A binder at this site on the UPF0102 protein CLV89_10665, from Alphaproteobacteria, faced a surface of mixed chemistry. A helix and its neighbouring loops presented methionine, valine and leucine side chains among glutamines, aspartates and exposed backbone. Covering nonpolar groups is generally favorable, but covering a polar group costs it its hydrogen bonds to water, so the problem was to bury the former while finding partners for the latter.

Target sequence: MGQGGSERGRRAHIAGAAAEDVAIRAYLDRGYTLAETRWRCPHGEIDLILRNGAQVIFAEVKSSATRDKAAARITAGQMQRVMASASVFLDGEPQGQLTDVRLDVVLVWGVGEVEILENAYGHG

Starting design, an 85-residue minibinder: GSGPLTDAEGLADFARDIAALLRRIKREGKETREEVARKFDKHLHRLVMVFDMLIEEGKLSRGEIRRVEREIDRLIRVYERLFVQ

Backbone model:
Amino acid sequence: MGQGGSERGRRAHIAGAAAEDVAIRAYLDRGYTLAETRWRCPHGEIDLILRNGAQVIFAEVKSSATRDKAAARITAGQMQRVMASASVFLDGEPQGQLTDVRLDVVLVWGVGEVEILENAYGHG
Amino acid sequence: GSGPLTDAEGLADFARDIAALLRRIKREGKETREEVARKFDKHLHRLVMVFDMLIEEGKLSRGEIRRVEREIDRLIRVYERLFVQ
């Protein structure tokens, strides 16, 4: 009864790997380079890791049918886990935990609309 | 230096590394107070958020929590002394 509408709604927008590909292209077009995708460590997974010179950007991709629905998927708990997971990646960087980092959220909606929210989990 | 922020030692080391960075910045005198504040806020925010997560997950003993709290307090005092009148 309501199942058909919900399933069609979920299928009306790109998600998963396709949404990540849109996000990656958006960064590459802005001059960033890609370091890792779906990077895993014992403490979690990070969707995208980008570089801009010595700066490292950790990005989470949120997709939905609309921009507002994609933005609603941002949670404080996920931010904490991204920060902890990022610290494992940073251990391998020349400046370690003192590396200049940026934590972004990439909103992807519809059939490929994209917005990068820089410092979405920034200074508080 | 500090390793991953996955335990009390990592957090305490990171706090000390931030303090050492602040002392170097002050000595070199090449950054504005606003630039230093932004840099400090970014590092401190990440330290505190990971610290809170480890507490919530029950991964730190009471003694470890107090140790990290003392290091954060010390770090904040270093920042205030060097960059806040």

All structures and binding outcomes described here were computed, and none was measured. In the starting model, the binder's N-terminal loop lay against target H43, S87, V88, D91 and Q97, and its first helix covered target L98. Its second helix ran along the target helix around M83, also reaching target Q97, D100, V101 and H123. Each mutant was made from the best design so far, called the parent, and compared with it.

Predicted binding to the target under H45F+V50Q was impaired. Both positions lay on the binder's second helix. F45 leaned on target Y121 where the histidine had met H123, while Q50 kept the valine's contacts with target M83 and A84 and added a hydrogen bond to the A84 backbone. That bond may not have repaid the cost of burying an amide against nonpolar side chains, although the two substitutions were not separated. Neither was kept.

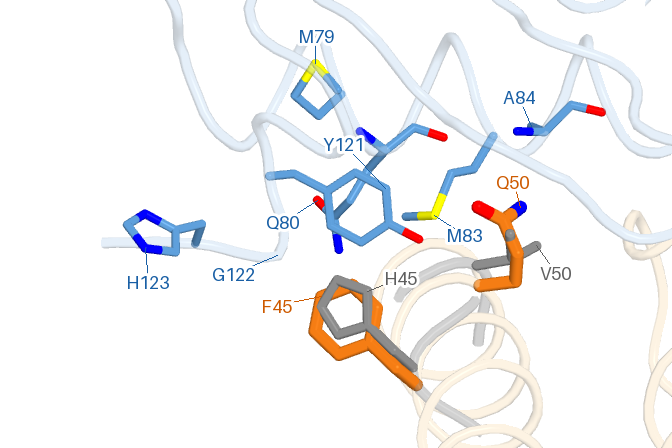
H45F+V50Q, with old side chains in gray, new ones in orange, and target residues including M83, A84, Y121 and H123 in blue. In every panel, a dashed line is a polar contact in that particular model; the description keeps to bonds found in a majority of the models.

Next came H45S, with which modelled binding held about level. The short serine made no lasting contact with the target, and both it and binder K42 lost touch with target H123. The histidine's packing therefore seemed to contribute little. The starting design remained the parent.

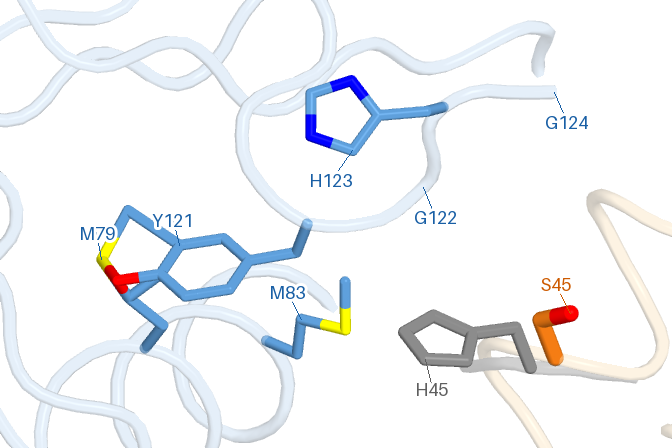
H45S beside target M79, M83 and the stretch from Y121 to G124.

For the P4Y+D52S mutant, the expected strength of binding shrank sharply. In the binder's loop, tyrosine rested on target V88 and D91 as proline had, but the backbone hydrogen bond from binder L5 to target S87 disappeared. On the second helix, S52 gave up only a glancing contact with target Q80. Proline restricts backbone motion, so it may have held the loop in a shape suited to that hydrogen bond. The pair was discarded.

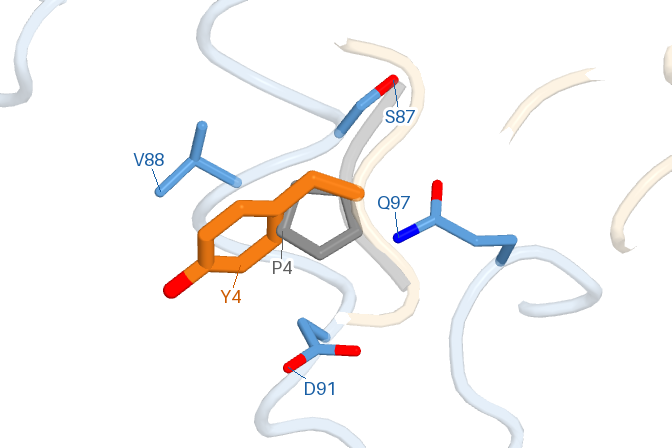
P4Y with target S87, V88, D91 and Q97.

The D41E+I55V mutant's predicted grip on the target was about as tight as before. On the second helix, D41 had only grazed target H123 and E41 found no stable partner, while neither residue at binder position 55 engaged the target. These were conservative changes away from the heart of the interface, and they were not carried forward.

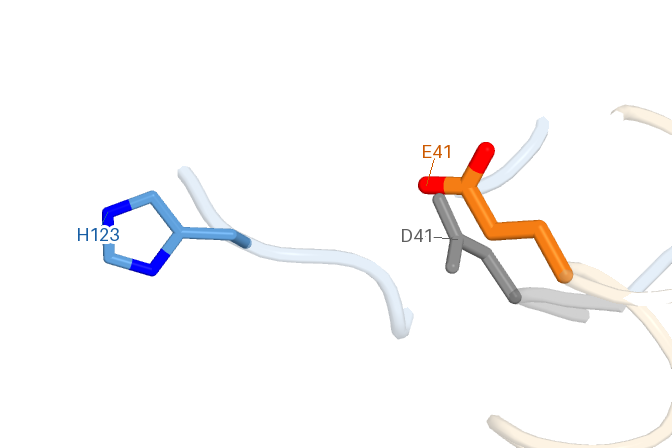
D41E near target H123.

Computed binding under L21R+H45L was severely impaired. In the parent, L21 on the first helix had touched target L98, and binder H45 had touched target H123. The mutant could not be placed reliably on the target, so there were no trustworthy new contacts to explain the loss, and the parent stayed.

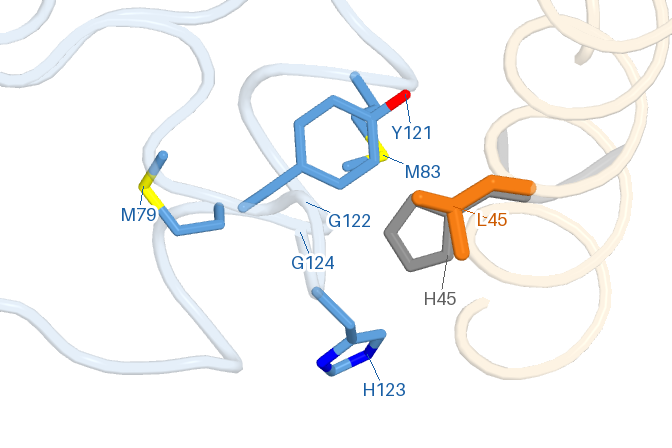
The H45L substitution of L21R+H45L, with target M79, M83, Y121 and H123.

When H45L was made alone, predicted binding worsened greatly, and this mutant too was dropped. Leucine merely skimmed target Y121, G122 and H123, where histidine had rested against H123. H45L was thus enough for a large loss without L21R. The contacts did not explain why, since serine had given up the same packing with little consequence.

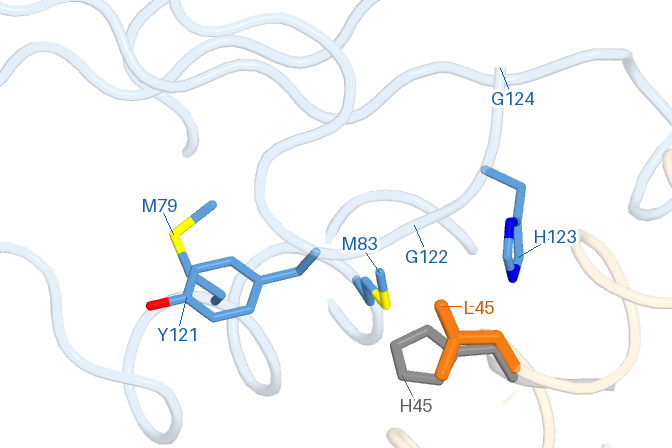
H45L alone, with target M79, M83 and Y121 through G124.

For R46W+M49W, the modelled strength of binding fell steeply. Binder R46, on the second helix, had lain against target M83 while hydrogen bonding to both the side chain and the backbone of target Q97. W46 lost those bonds and instead touched target M83, A86, V101 and L103. W49 kept target M79 and M83 but traded Q80 for Y121 and H123, and binder K42 lost its contact with H123. Broader packing apparently could not make up for the lost polar bonds, or the two large rings fitted poorly. The parent was unchanged.

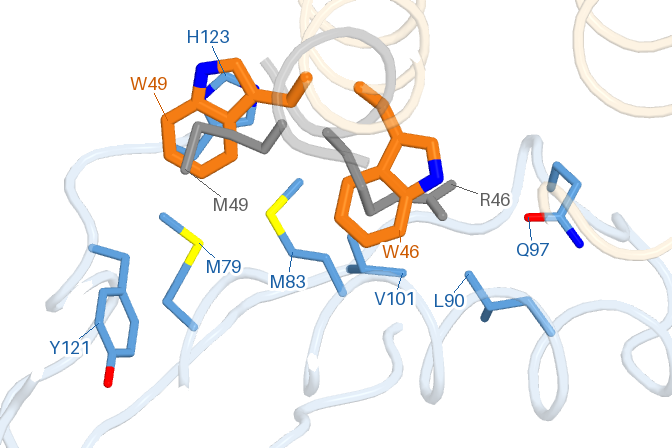
R46W+M49W among target M79, M83, Q97, V101, Y121 and H123.

The T6L mutant's grip was predicted to be tighter than before. Threonine in the binder's loop had touched target H43, and leucine kept that contact while extending to target V88. A backbone hydrogen bond also appeared between binder M49 and target Q80. The longer, nonpolar side chain plausibly covered hydrophobic surface that threonine could not reach. This mutant became the parent.

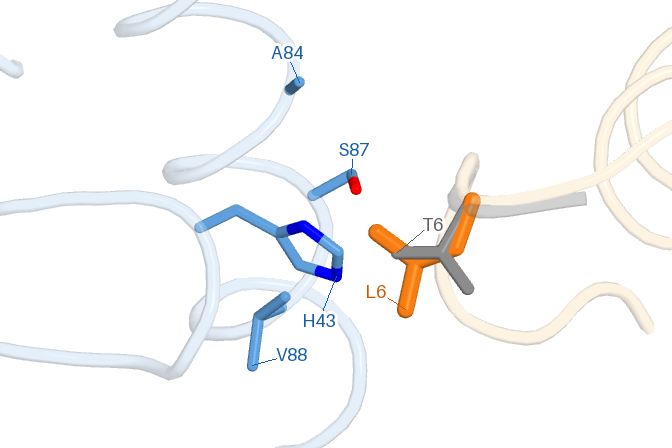
T6L with target H43, A84, S87 and V88.

Expected binding under L6A was heavily impaired. Alanine lost target V88 and scarcely reached target H43. Elsewhere, binder D17 came away from target L98, and the bond from binder M49 to target Q80 vanished. Since alanine is also nonpolar, the result suggested that reach mattered at this position, and L6 was retained.

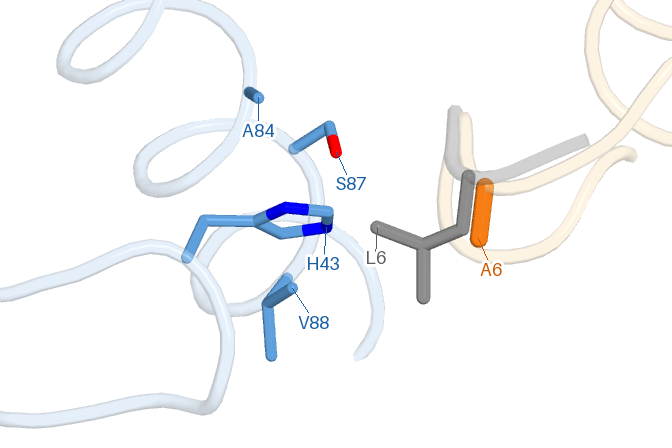
L6A with target H43, A84, S87 and V88.

With D52S on its own, computed binding held roughly steady, and the substitution was not adopted. Aspartate and serine alike only brushed target Q80. This pointed to P4Y as the likelier cause of the loss in P4Y+D52S, with the caution that the parent had since acquired L6.

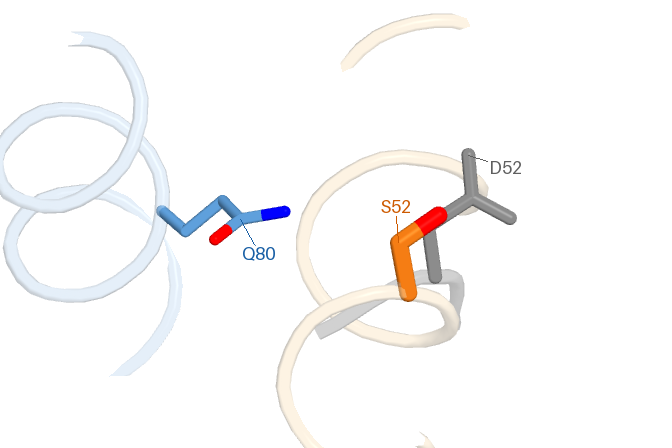
D52S near target Q80.

For F14M+K42G, the predicted strength of binding declined. On the first helix, F14 had covered target Q97 and L98, whereas M14 reached only Q97. On the second, K42 had formed a salt bridge with target D100, hydrogen bonded to the V101 backbone and touched G124. Glycine left only faint contact with target H123 and G124, and it also tends to destabilize helices. Either substitution could have accounted for the decline, and both were set aside.

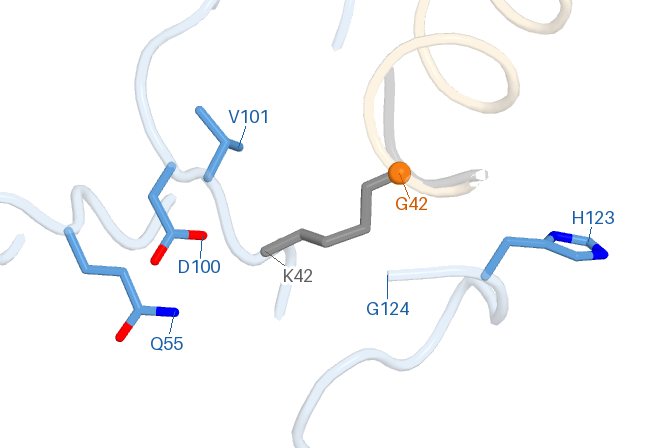
K42G with target Q55, D100, V101, H123 and G124.

The P4H+M53Q mutant's modelled grip was looser than the parent's. Binder H4 lay against target S87, leaving the proline's place on V88 and D91. On the second helix, Q53 retained target Q80 but lost the methionine's contacts with R81 and A84. Binder H45 also lost a hydrogen bond that it made to the target Y121 backbone in this parent. Both substitutions put polar groups where nonpolar ones had packed, a plausible cost, and neither was kept.

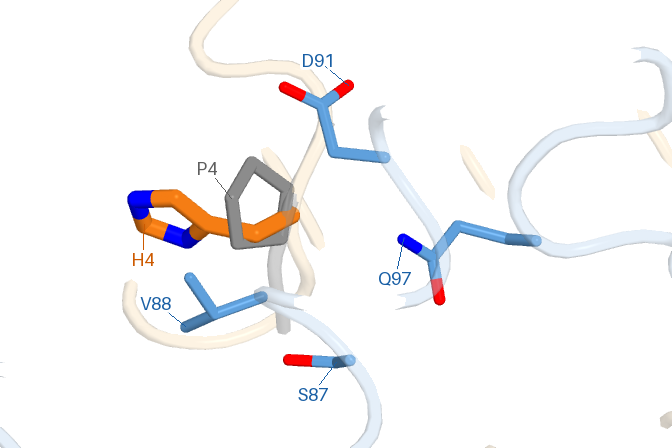
P4H with target S87, V88, D91 and Q97.

Binding under L6H+M49H was predicted to be greatly impaired. H6 still touched target H43 but no longer V88. H49 kept target M83 but lost both the packing and the backbone hydrogen bond with Q80, and binder V50 parted from target A84. The polar imidazole rings seemed poor replacements for leucine and methionine, though their separate effects were unknown. The parent stood.

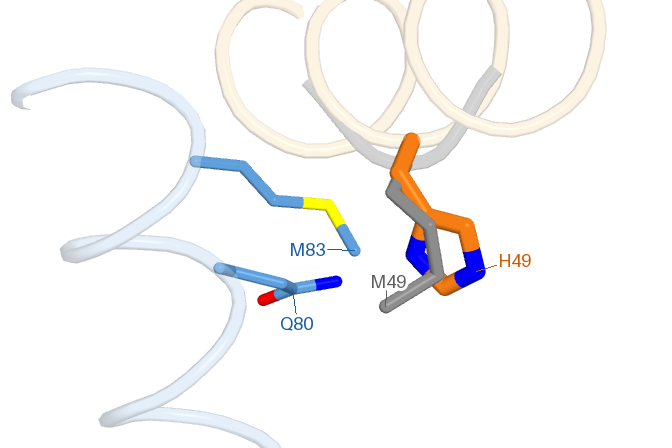
M49H beside target Q80 and M83.

In the case of L5T+R46F, computed binding worsened drastically, and no dependable bound arrangement emerged. In the parent, binder L5 had lain against target S87 and Q97, with its backbone bonded to S87. Phenylalanine could not have supplied the side-chain hydrogen bonds from binder R46 to target Q97. Both mutants that removed this arginine thus fared badly, but each carried another substitution, so its importance remained an inference. The pair was rejected.

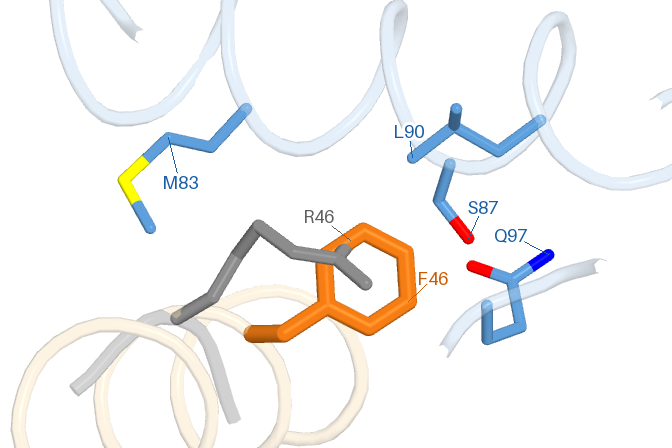
R46F with target M83, S87, L90 and Q97.

For L21E+H45F, the expected strength of binding grew. F45 exchanged the histidine's hydrogen bond to the target Y121 backbone for packing against target M83, Y121 and H123. E21 touched target L98 as leucine had, although binder F14 and D17 lost their contacts with it. A nonpolar ring spanning the target's helix and C-terminal loop offered a reasonable explanation, and would implicate V50Q in the earlier loss with H45F+V50Q. However, H45F was never tested alone, and E21 may have contributed. Both substitutions passed into the new parent.

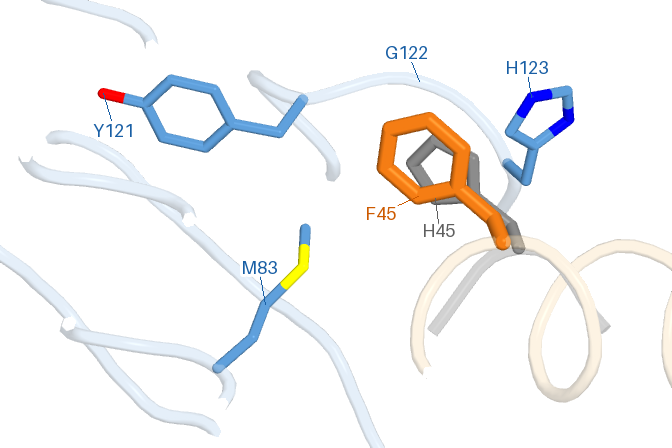
H45F with target M83, Y121, G122 and H123.

The M49F+V50M mutant's predicted hold on the target was tighter than before. F49 lost the backbone hydrogen bond to target Q80 but packed against M79 as well as Q80 and M83, while M50 covered target M83 and A84 as valine had. The rest of the interface adjusted: binder L6 moved from target V88 to A84, binder F14 and D17 regained target L98 as E21 left it, and binder G3 lost its backbone bond to target Q97. Together, the larger side chains may have filled the space along the target helix more fully. This mutant became the parent.

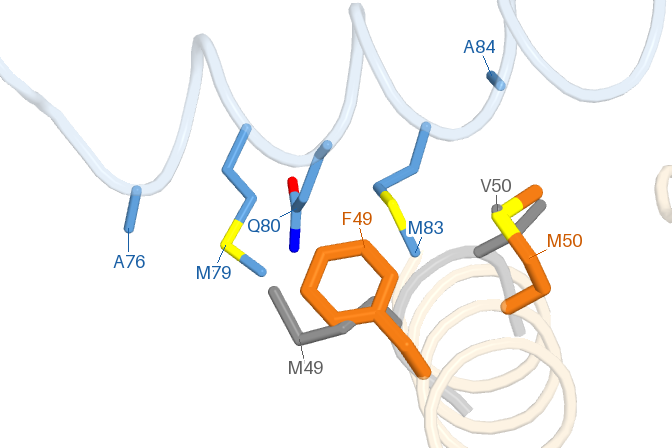
M49F+V50M along target A76, M79, Q80, M83 and A84.

Modelled binding under F49W+M50L was strongly impaired. W49 still met target M79, Q80 and M83, and L50 still met M83 and A84. Binder M53 gained contact with target A84, while binder D17 lost target L98 and binder F45 lost target M79. These modest shifts did not readily explain so large a drop. Tryptophan may have crowded its neighbour F45, or branched leucine may have fitted less well than flexible methionine. The parent was retained.

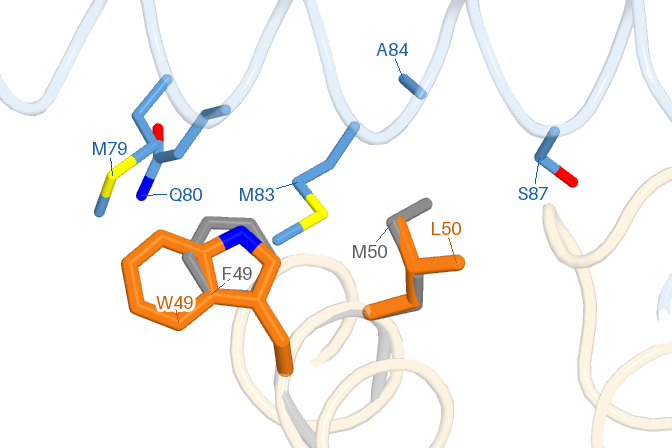
F49W+M50L along target M79, Q80, M83, A84 and S87.

The best design overall carried T6L+L21E+H45F+M49F+V50M. It was predicted to bind far better than the starting design, and its interface was modelled with confidence.

Final sequence: GSGPLLDAEGLADFARDIAAELRRIKREGKETREEVARKFDKHLFRLVFMFDMLIEEGKLSRGEIRRVEREIDRLIRVYERLFVQ

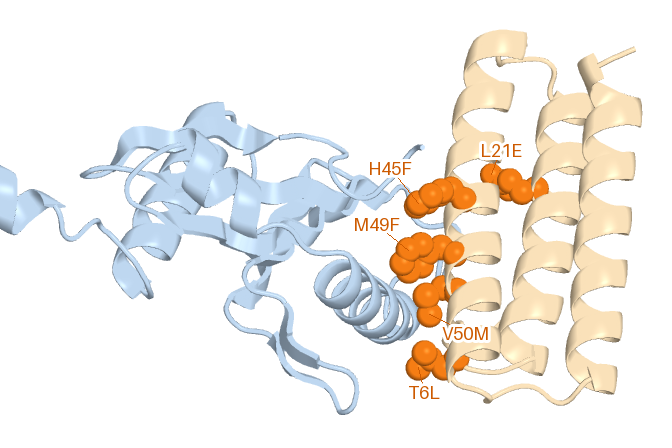
The whole final complex, with the target in pale blue, the binder in pale orange, and side chains that differ from the start as orange spheres.

The predictions favored a binder whose second helix laid a nonpolar patch over target M79, M83 and A84, with phenylalanines at positions 45 and 49 and methionine at 50, and with M53 alongside on target Q80. Beside that patch, they favored keeping long, basic side chains with specific partners: binder R46 for target Q97, and binder K42 for target D100 and the V101 backbone. Binder F14 supplied an aromatic cover for target Q97 and L98. Most of these preferences came from paired substitutions and were best read as combinations. The clearest single gain was leucine at binder position 6, in a loop that did best with P4 retained and the L5 backbone bonded to target S87. Binder positions 41, 52 and 55 appeared tolerant of the changes tried.

The predictions disfavored alanine at binder position 6 and leucine at 45. They also went against combinations that replaced P4, K42 or R46, put polar side chains at 6, 49, 50 or 53, or enlarged 49 to tryptophan. What they rewarded was nonpolar side chains of suitable size and shape along the target helix, with the neighbouring lysine and arginine left bonded to their partners.